A tyrosine on one of the target's helices sat between a leucine-rich helical stretch and a short run of strand, and together these made up the binding site. The target was a DUF721 domain-containing protein from Spirochaetota, and the binder was a minibinder of 64 residues.

Target sequence: MKEKTTQELLDMLLSRLHIDDSNPLAVIYHEWMEIVGPDIAAHTKIFDVRGKVLVIEADHPTWASMVMMRKKQIIGRLKRQFPELEISQLQVRSHS

Starting binder sequence: SPANMTPKGKRFYVMGQAEKIKKKLKQVKKDRREAGKDKKARRQVRRNDQKVRRMIYRNLRMLQ

Predicted starting complex, target first:
Amino acid sequence: MKEKTTQELLDMLLSRLHIDDSNPLAVIYHEWMEIVGPDIAAHTKIFDVRGKVLVIEADHPTWASMVMMRKKQIIGRLKRQFPELEISQLQVRSHS
Amino acid sequence: SPANMTPKGKRFYVMGQAEKIKKKLKQVKKDRREAGKDKKARRQVRRNDQKVRRMIYRNLRMLQ
């Protein structure tokens, strides 16, 4: 029996994720750069969604501050584009 | 720490890891082509491939 190739293993992971589904989380993941711009997106990532709270992780306190300064804009955009998620709060944490 | 992640959070984390894995595998394939017959380079490619495989298994487990 042949071992699966690394590409076949990756394909299994992608299939498990149901990337081709219209999952709102997948859409938010891909739209993050357009929501916050390329500079912030390069230094942040969506960490979790907890109820109505989107949790963002930034790689430095400076970038966490920039996301916090745009909090209302980001939440407003998310409410308009992803109303089904009912996100109303943003938490930002800094990675040292 | 992923210990407190919700199921939605775990999927989000794995989606980000999958993008990193895609890029790393693309680099492994490129390095394999460029290594040719160089035994030292081929060993490094094999090590990097194993690292990518471990990343995939870890993330598959996270989605269970």

All structures and changes in binding described here were predicted by computation, and none was confirmed by measurement.

In the starting design, the binder's N-terminal loop lay against target residues Phe47 to Arg50. Its first helix set Phe12 and Met15 against that tyrosine, target Tyr29, and then joined its second helix in holding the target's leucine-rich helix, Thr6 to Leu17. Both chains had a Thr6 and a Leu25, so watch which is meant. Mutations were always in the binder, and each design was made from and compared with the best one so far, called the parent.

The first design carried K22Q, and the predicted call on binding was flat. Binder Lys22, in the first helix, had rested against target Leu14, whereas the glutamine leaned on target Leu10. One leucine contact apparently substituted for another, and the starting design remained the parent.

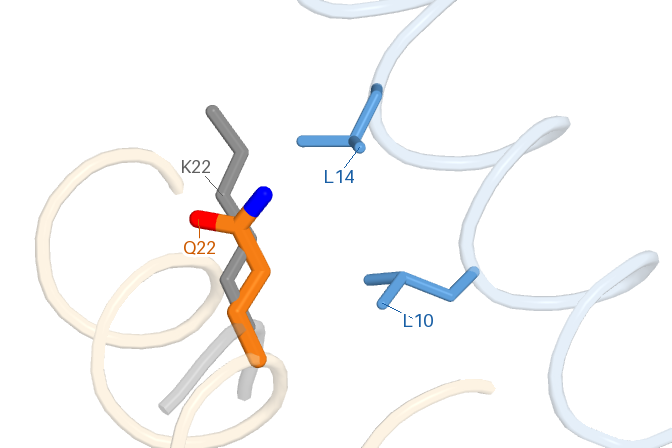
K22Q beside target Leu10 and Leu14, with the old side chain in gray, the new one in orange and target residues in blue. Here and below, any dashes link polar atoms that lie close in one sampled model; some don't hold up in repeat predictions, and the text doesn't count them.

Predicted affinity after M15Y and V52S was essentially unchanged. The tyrosine kept the methionine's contacts with target Leu17, Ala26 and Tyr29 and added Ile19. In the second helix, the small serine all but lost the valine's contact with target Thr6, and binder Thr6 also lost a backbone hydrogen bond to target Asp48. Gains and losses may have cancelled, and neither mutation was kept.

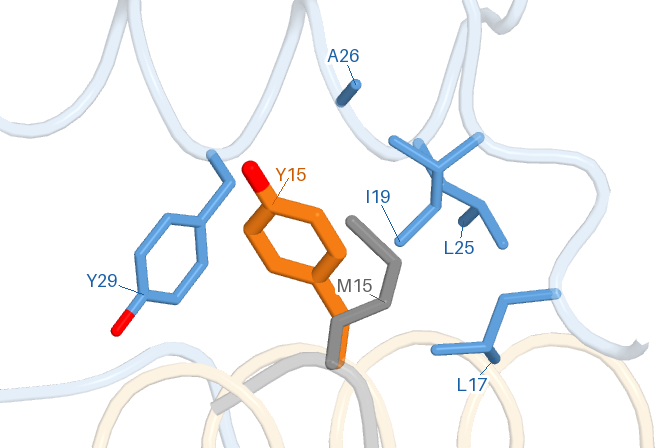
M15Y among target Leu17, Ile19, Leu25, Ala26 and Tyr29.

The model suggested that K22N with L63R left affinity about where it was. Binder position 22 again moved from target Leu14 to Leu10. Near the end of the second helix, binder Leu63 had touched target Arg16 and Leu17, while the arginine found no lasting partner. That hinted at a minor role for position 63, and the parent stayed.

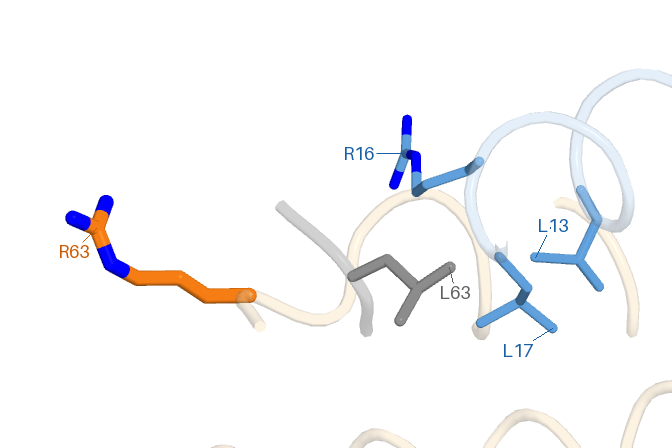
L63R near target Leu13, Arg16 and Leu17.

Consider next L63F, which was predicted to make little difference to binding. The phenylalanine reached target Leu13 as well as the leucine's partners, Arg16 and Leu17. Extra hydrophobic contact at this end of the binder evidently did not ensure a gain, and the mutation was left behind.

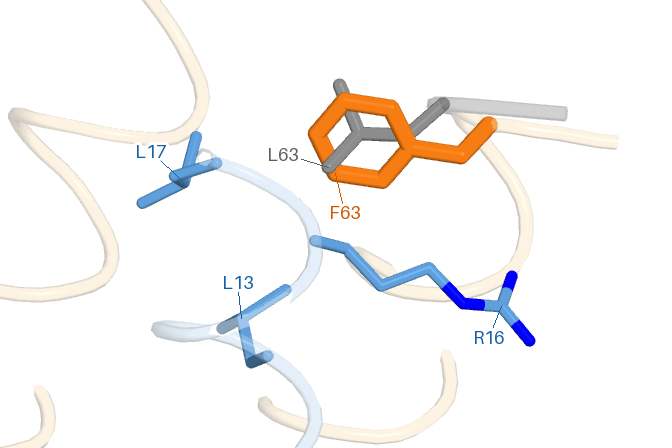
L63F alongside target Leu13, Arg16 and Leu17.

With V14W, M15F, K22Q and L63V in place, predicted binding was stronger than the parent's. Binder Phe15 gave up target Leu17 but added Ile19 and Leu25 to Ala26 and Tyr29, a largely nonpolar patch well suited to a ring. Binder Trp14 kept target Leu17 and lost Leu13, binder Gln22 touched both target Leu10 and Leu14, and binder Val63 retained the leucine's partners. New hydrogen bonds joined binder Asn4 to target Arg50 and binder Glu19 to target Tyr29. No single mutation could take the credit, and all four passed into the new parent.

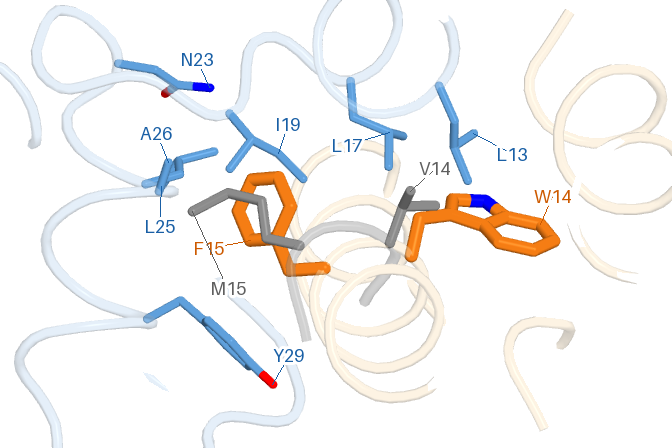
M15F and V14W with target Leu13, Leu17, Ile19, Asn23, Leu25, Ala26 and Tyr29.

The design with K8F, E19S, N59M and L60S had lower computed affinity than the parent. Binder Phe8 still met target Leu25 and Val49, and binder Met59 still met target Leu13. The short serines did less: position 19 lost its hydrogen bond and nearly all contact with target Tyr29, while position 60 stopped packing against target Leu13 and Arg16, keeping only a backbone hydrogen bond to the latter. Those losses plausibly contributed, though any of the four mutations could have, and all were dropped.

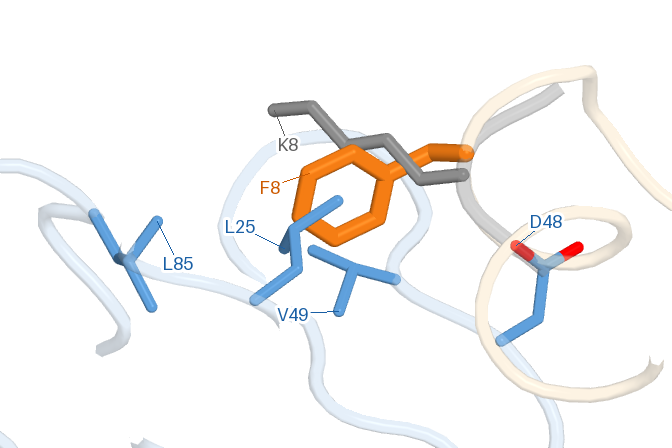
K8F with target Leu25, Asp48, Val49 and Leu85.

For N4T with I56W, the predicted call was that binding went sharply down. In the parent, binder Asn4 made a backbone hydrogen bond to target Arg50, and binder Ile56, in the second helix, nestled against target Leu9 and Leu10. The new design could not be placed reliably on the target, so there were no new contacts to read. Tryptophan may have been too bulky, but that was only a guess, and neither mutation survived.

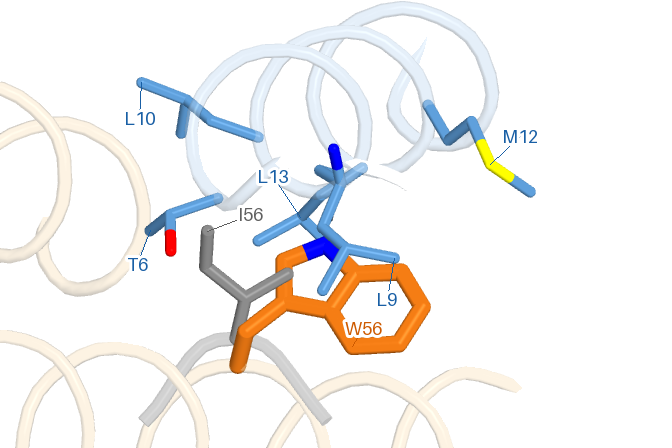
I56W with target Thr6, Leu9, Leu10, Met12 and Leu13.

Modelled affinity after T6N and L25T was greatly reduced. Binder Thr6 had tied the loop to the target's strand through hydrogen bonds with Asp48 and the backbone of Val49, and binder Leu25 had covered target Thr6 and Gln7. Again no trustworthy bound arrangement emerged. Two separate parts of the interface had been altered at once, so the blame could not be divided, and the parent stood.

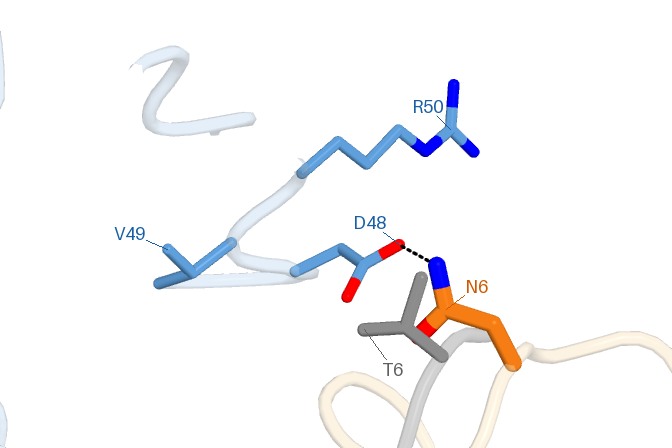
T6N beside target Asp48, Val49 and Arg50.

The model suggested that F15Y left affinity higher than before. The ring held on to target Ile19, Leu25, Ala26 and Tyr29, and the residue gained a hydrogen bond to target Asn23. Tyrosine is phenylalanine plus a hydroxyl, so that bond was a likely source of the gain in this particular parent. The mutation was carried forward.

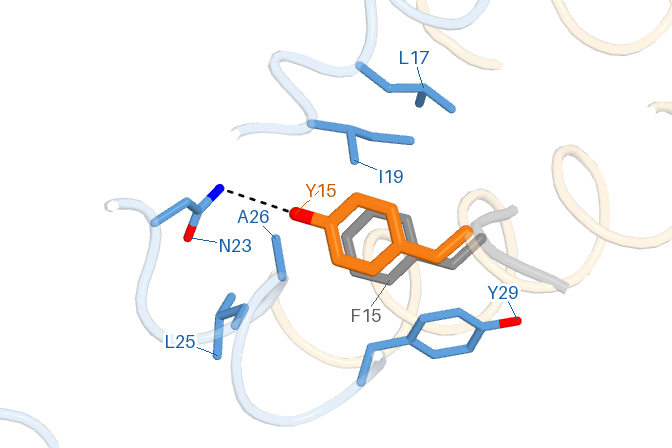
F15Y among target Leu17, Ile19, Asn23, Leu25, Ala26 and Tyr29.

Now take K8Y, which was predicted to hurt binding. Early in the first helix, the tyrosine touched target Leu25 and Val49 just as the lysine had, but binder Thr6 lost contact with target Arg50. The same loss had appeared in the design containing K8F. Perhaps a rigid ring disturbed the nearby loop where a slender, flexible lysine did not. The binder kept Lys8.

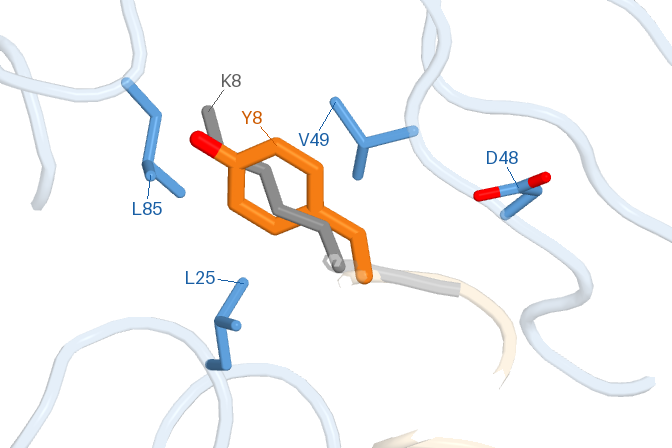
K8Y with target Leu25, Asp48, Val49 and Leu85.

With R11Q and W14V in place, binding was expected to be stronger than the parent's. Binder Gln11 stayed against target Leu25 but gave up the arginine's hydrogen bond to the backbone of target Leu17. Binder Tyr15 now bonded to that backbone and packed against the same leucine. The restored binder Val14 regained target Leu13 alongside Leu17, and binder Phe12 picked up target Ile28. Two smaller side chains may have let the first helix settle more snugly, and the pair went forward together.

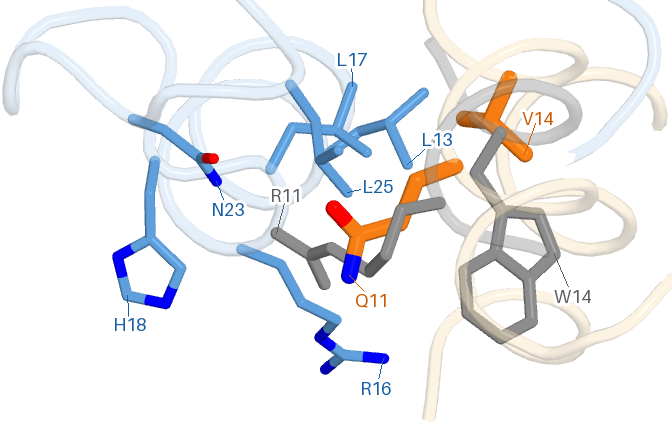
R11Q and W14V with target Leu13, Arg16, Leu17, His18, Asn23 and Leu25.

The G16L design had far lower predicted affinity than the parent. Binder Gly16, in the first helix, had only grazed target Tyr29, whereas the leucine reached target Ile46 and Asp48. Meanwhile the binder's loop lost backbone hydrogen bonds to target Arg50 and Asp48, and binder Met5 came off target Phe47. The added side chain probably acted as a wedge, prying the loop from the strand, and the glycine was retained.

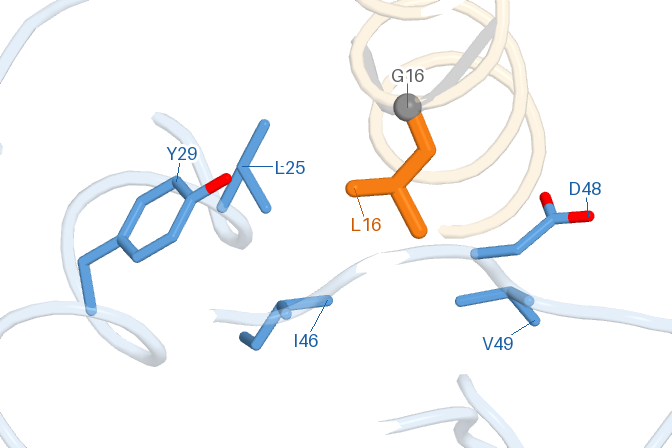
G16L, with the old binder laid onto the new pose, near target Leu25, Tyr29, Ile46, Asp48 and Val49.

The computed call for R53H was that binding stayed level. Binder Arg53, in the second helix, had formed a salt bridge with target Glu3 and hydrogen bonds to target Thr6 and the Lys4 backbone. Histidine kept just the Thr6 bond and a contact with target Leu9, while binder Ile56 gained target Leu13. Polar bonds near a chain's end often compete with water and may have been worth little here. The parent was unchanged.

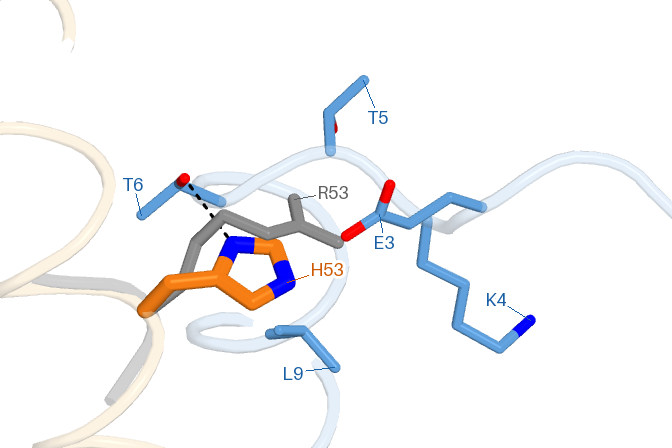
R53H with target Glu3, Lys4, Thr5, Thr6 and Leu9.

Predicted affinity after T6S was much reduced. Serine preserved the threonine's hydrogen bonds to target Asp48 and Val49 but no longer packed against Asp48 and Arg50, and binder Asn4 lost its backbone bond to target Arg50. Threonine differs from serine by one methyl group, which seemingly both filled space and steadied the loop. The binder kept Thr6.

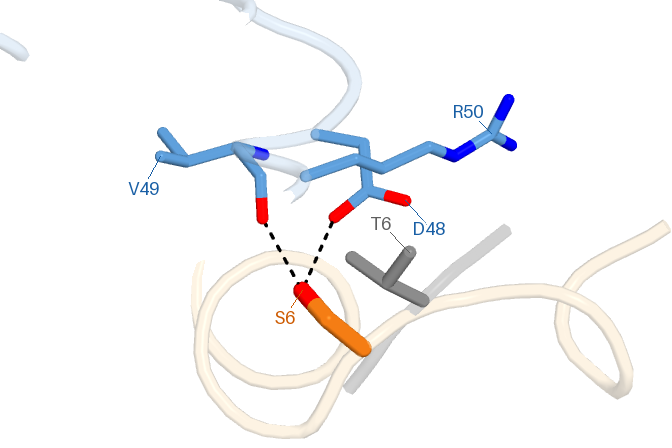
T6S beside target Asp48, Val49 and Arg50.

According to the model, L25F with Q64A left affinity much as it was. Binder Phe25 covered target Thr6 and Gln7 as the leucine had, and the binder's terminal residue only brushed target Arg16 in either form. Binder Gln22 gained target Leu14, but binder Ile21, Lys29 and Val52 lost interactions with target Leu10, Gln7 and Thr6, respectively. The reshuffling brought no apparent benefit, and neither mutation was adopted.

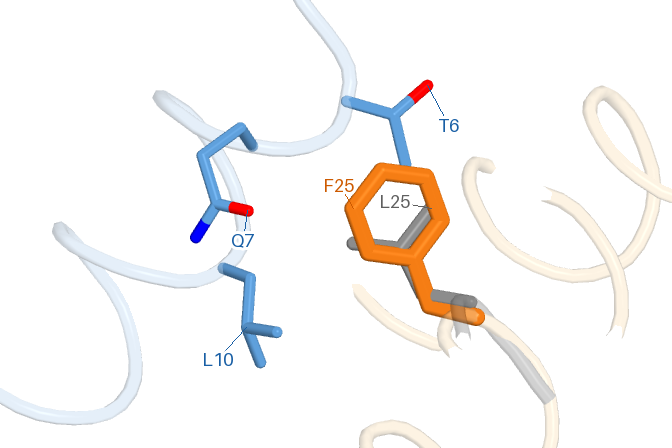
L25F against target Thr6, Gln7 and Leu10.

Turn to D49T, which did not appreciably change predicted binding. Binder Asp49, in the second helix, had hydrogen-bonded to target Thr6. The new threonine scarcely reached that residue, and binder Val52 lost touch with it too. These contacts therefore looked dispensable, although the parent stayed in place.

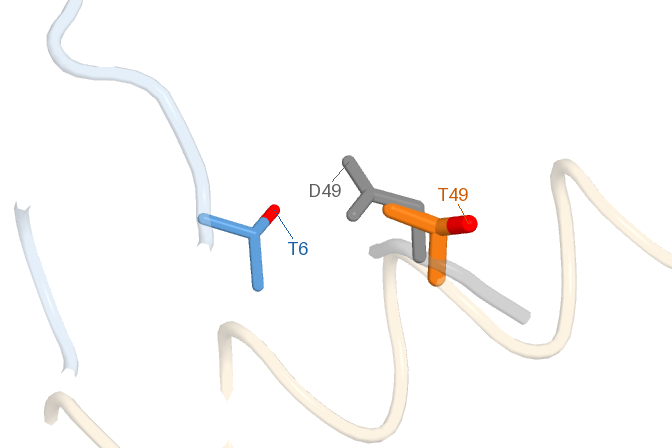
D49T next to target Thr6.

With K8M, V14S, Q22F and L60F in place, modelled binding was far weaker than the parent's. Binder Met8 and Phe22 kept their predecessors' partners, but binder Ser14 lost target Leu13. Binder Phe60 still lay against target Met12, Leu13 and Arg16, without the backbone bond to Arg16. Binder Tyr15 also lost its bond to target Leu17, and binder Glu19 its packing against target Tyr29. Several small losses may have added up, but no one cause was isolated, and the design was discarded.

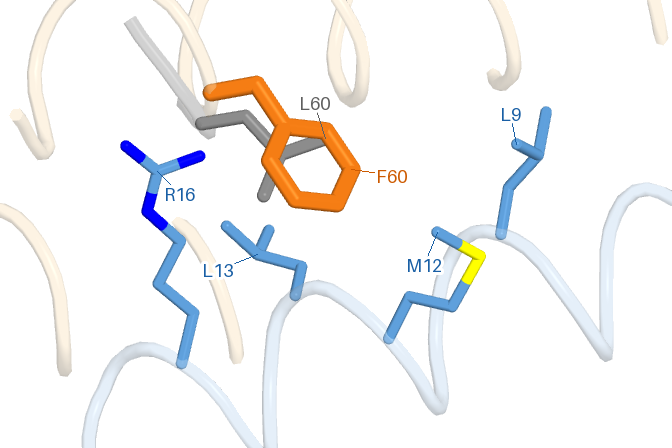
L60F with target Leu9, Met12, Leu13 and Arg16.

The Y15F design had higher predicted affinity than the parent and replaced it. Phenylalanine kept the contacts with target Leu17, Ile19, Leu25, Ala26 and Tyr29 while shedding the hydrogen bond to the Leu17 backbone, and binder Gln11 gained a bond to target Asn23. The opposite mutation had been favored when binder positions 11 and 14 held arginine and tryptophan. The hydroxyl's value thus seemed to depend on its neighbors, and both gains coincided with a new bond to target Asn23.

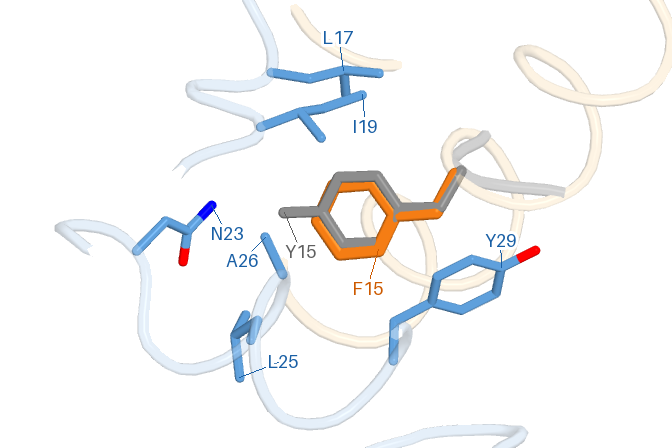
Y15F among target Leu17, Ile19, Asn23, Leu25, Ala26 and Tyr29.

That design was the best overall, with predicted binding far stronger than at the start. It differed from the starting design by R11Q, M15F, K22Q and L63V.

Final binder sequence: SPANMTPKGKQFYVFGQAEKIQKKLKQVKKDRREAGKDKKARRQVRRNDQKVRRMIYRNLRMVQ

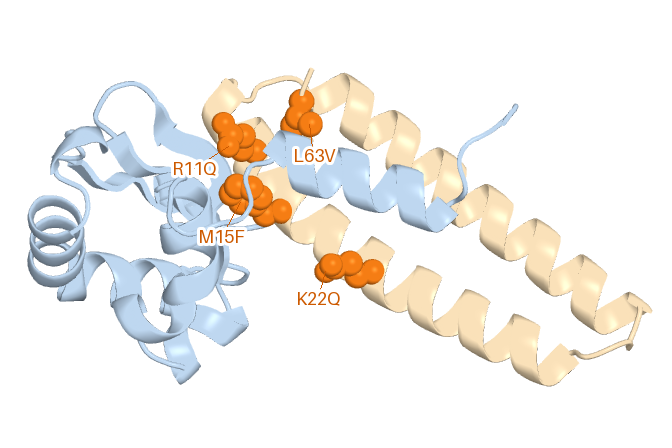
The whole final complex, with the target in pale blue, the binder in pale orange and side chains that differ from the start as orange spheres.

Taken together, the predictions favored a binder whose loop lay closely along target Phe47 to Arg50. That called for threonine at binder position 6, supplying both hydrogen bonds and packing, with lysine at 8 and glycine at 16. Around target Tyr29, the best design placed aromatic rings at binder positions 12 and 15, and a hydrogen bond to target Asn23 appeared useful, supplied by binder Gln11 when position 15 was phenylalanine. The target's leucine-rich helix was met by aliphatic side chains at binder Val14, Ile21, Leu25, Ile56 and Leu60, although these, like Phe12, were never tested singly. Binder positions 22, 49, 53 and 63 each accepted a substitution with little predicted effect.

The predictions argued most clearly against trimming binder Thr6 to serine, filling position 16 with leucine or putting a ring at position 8. Less certainly, since other mutations came with them, they disfavored tryptophan at 56 and serine at 14, 19 or 60. Above all, they favored a close fit around target Tyr29 that left the binder's loop undisturbed on the strand.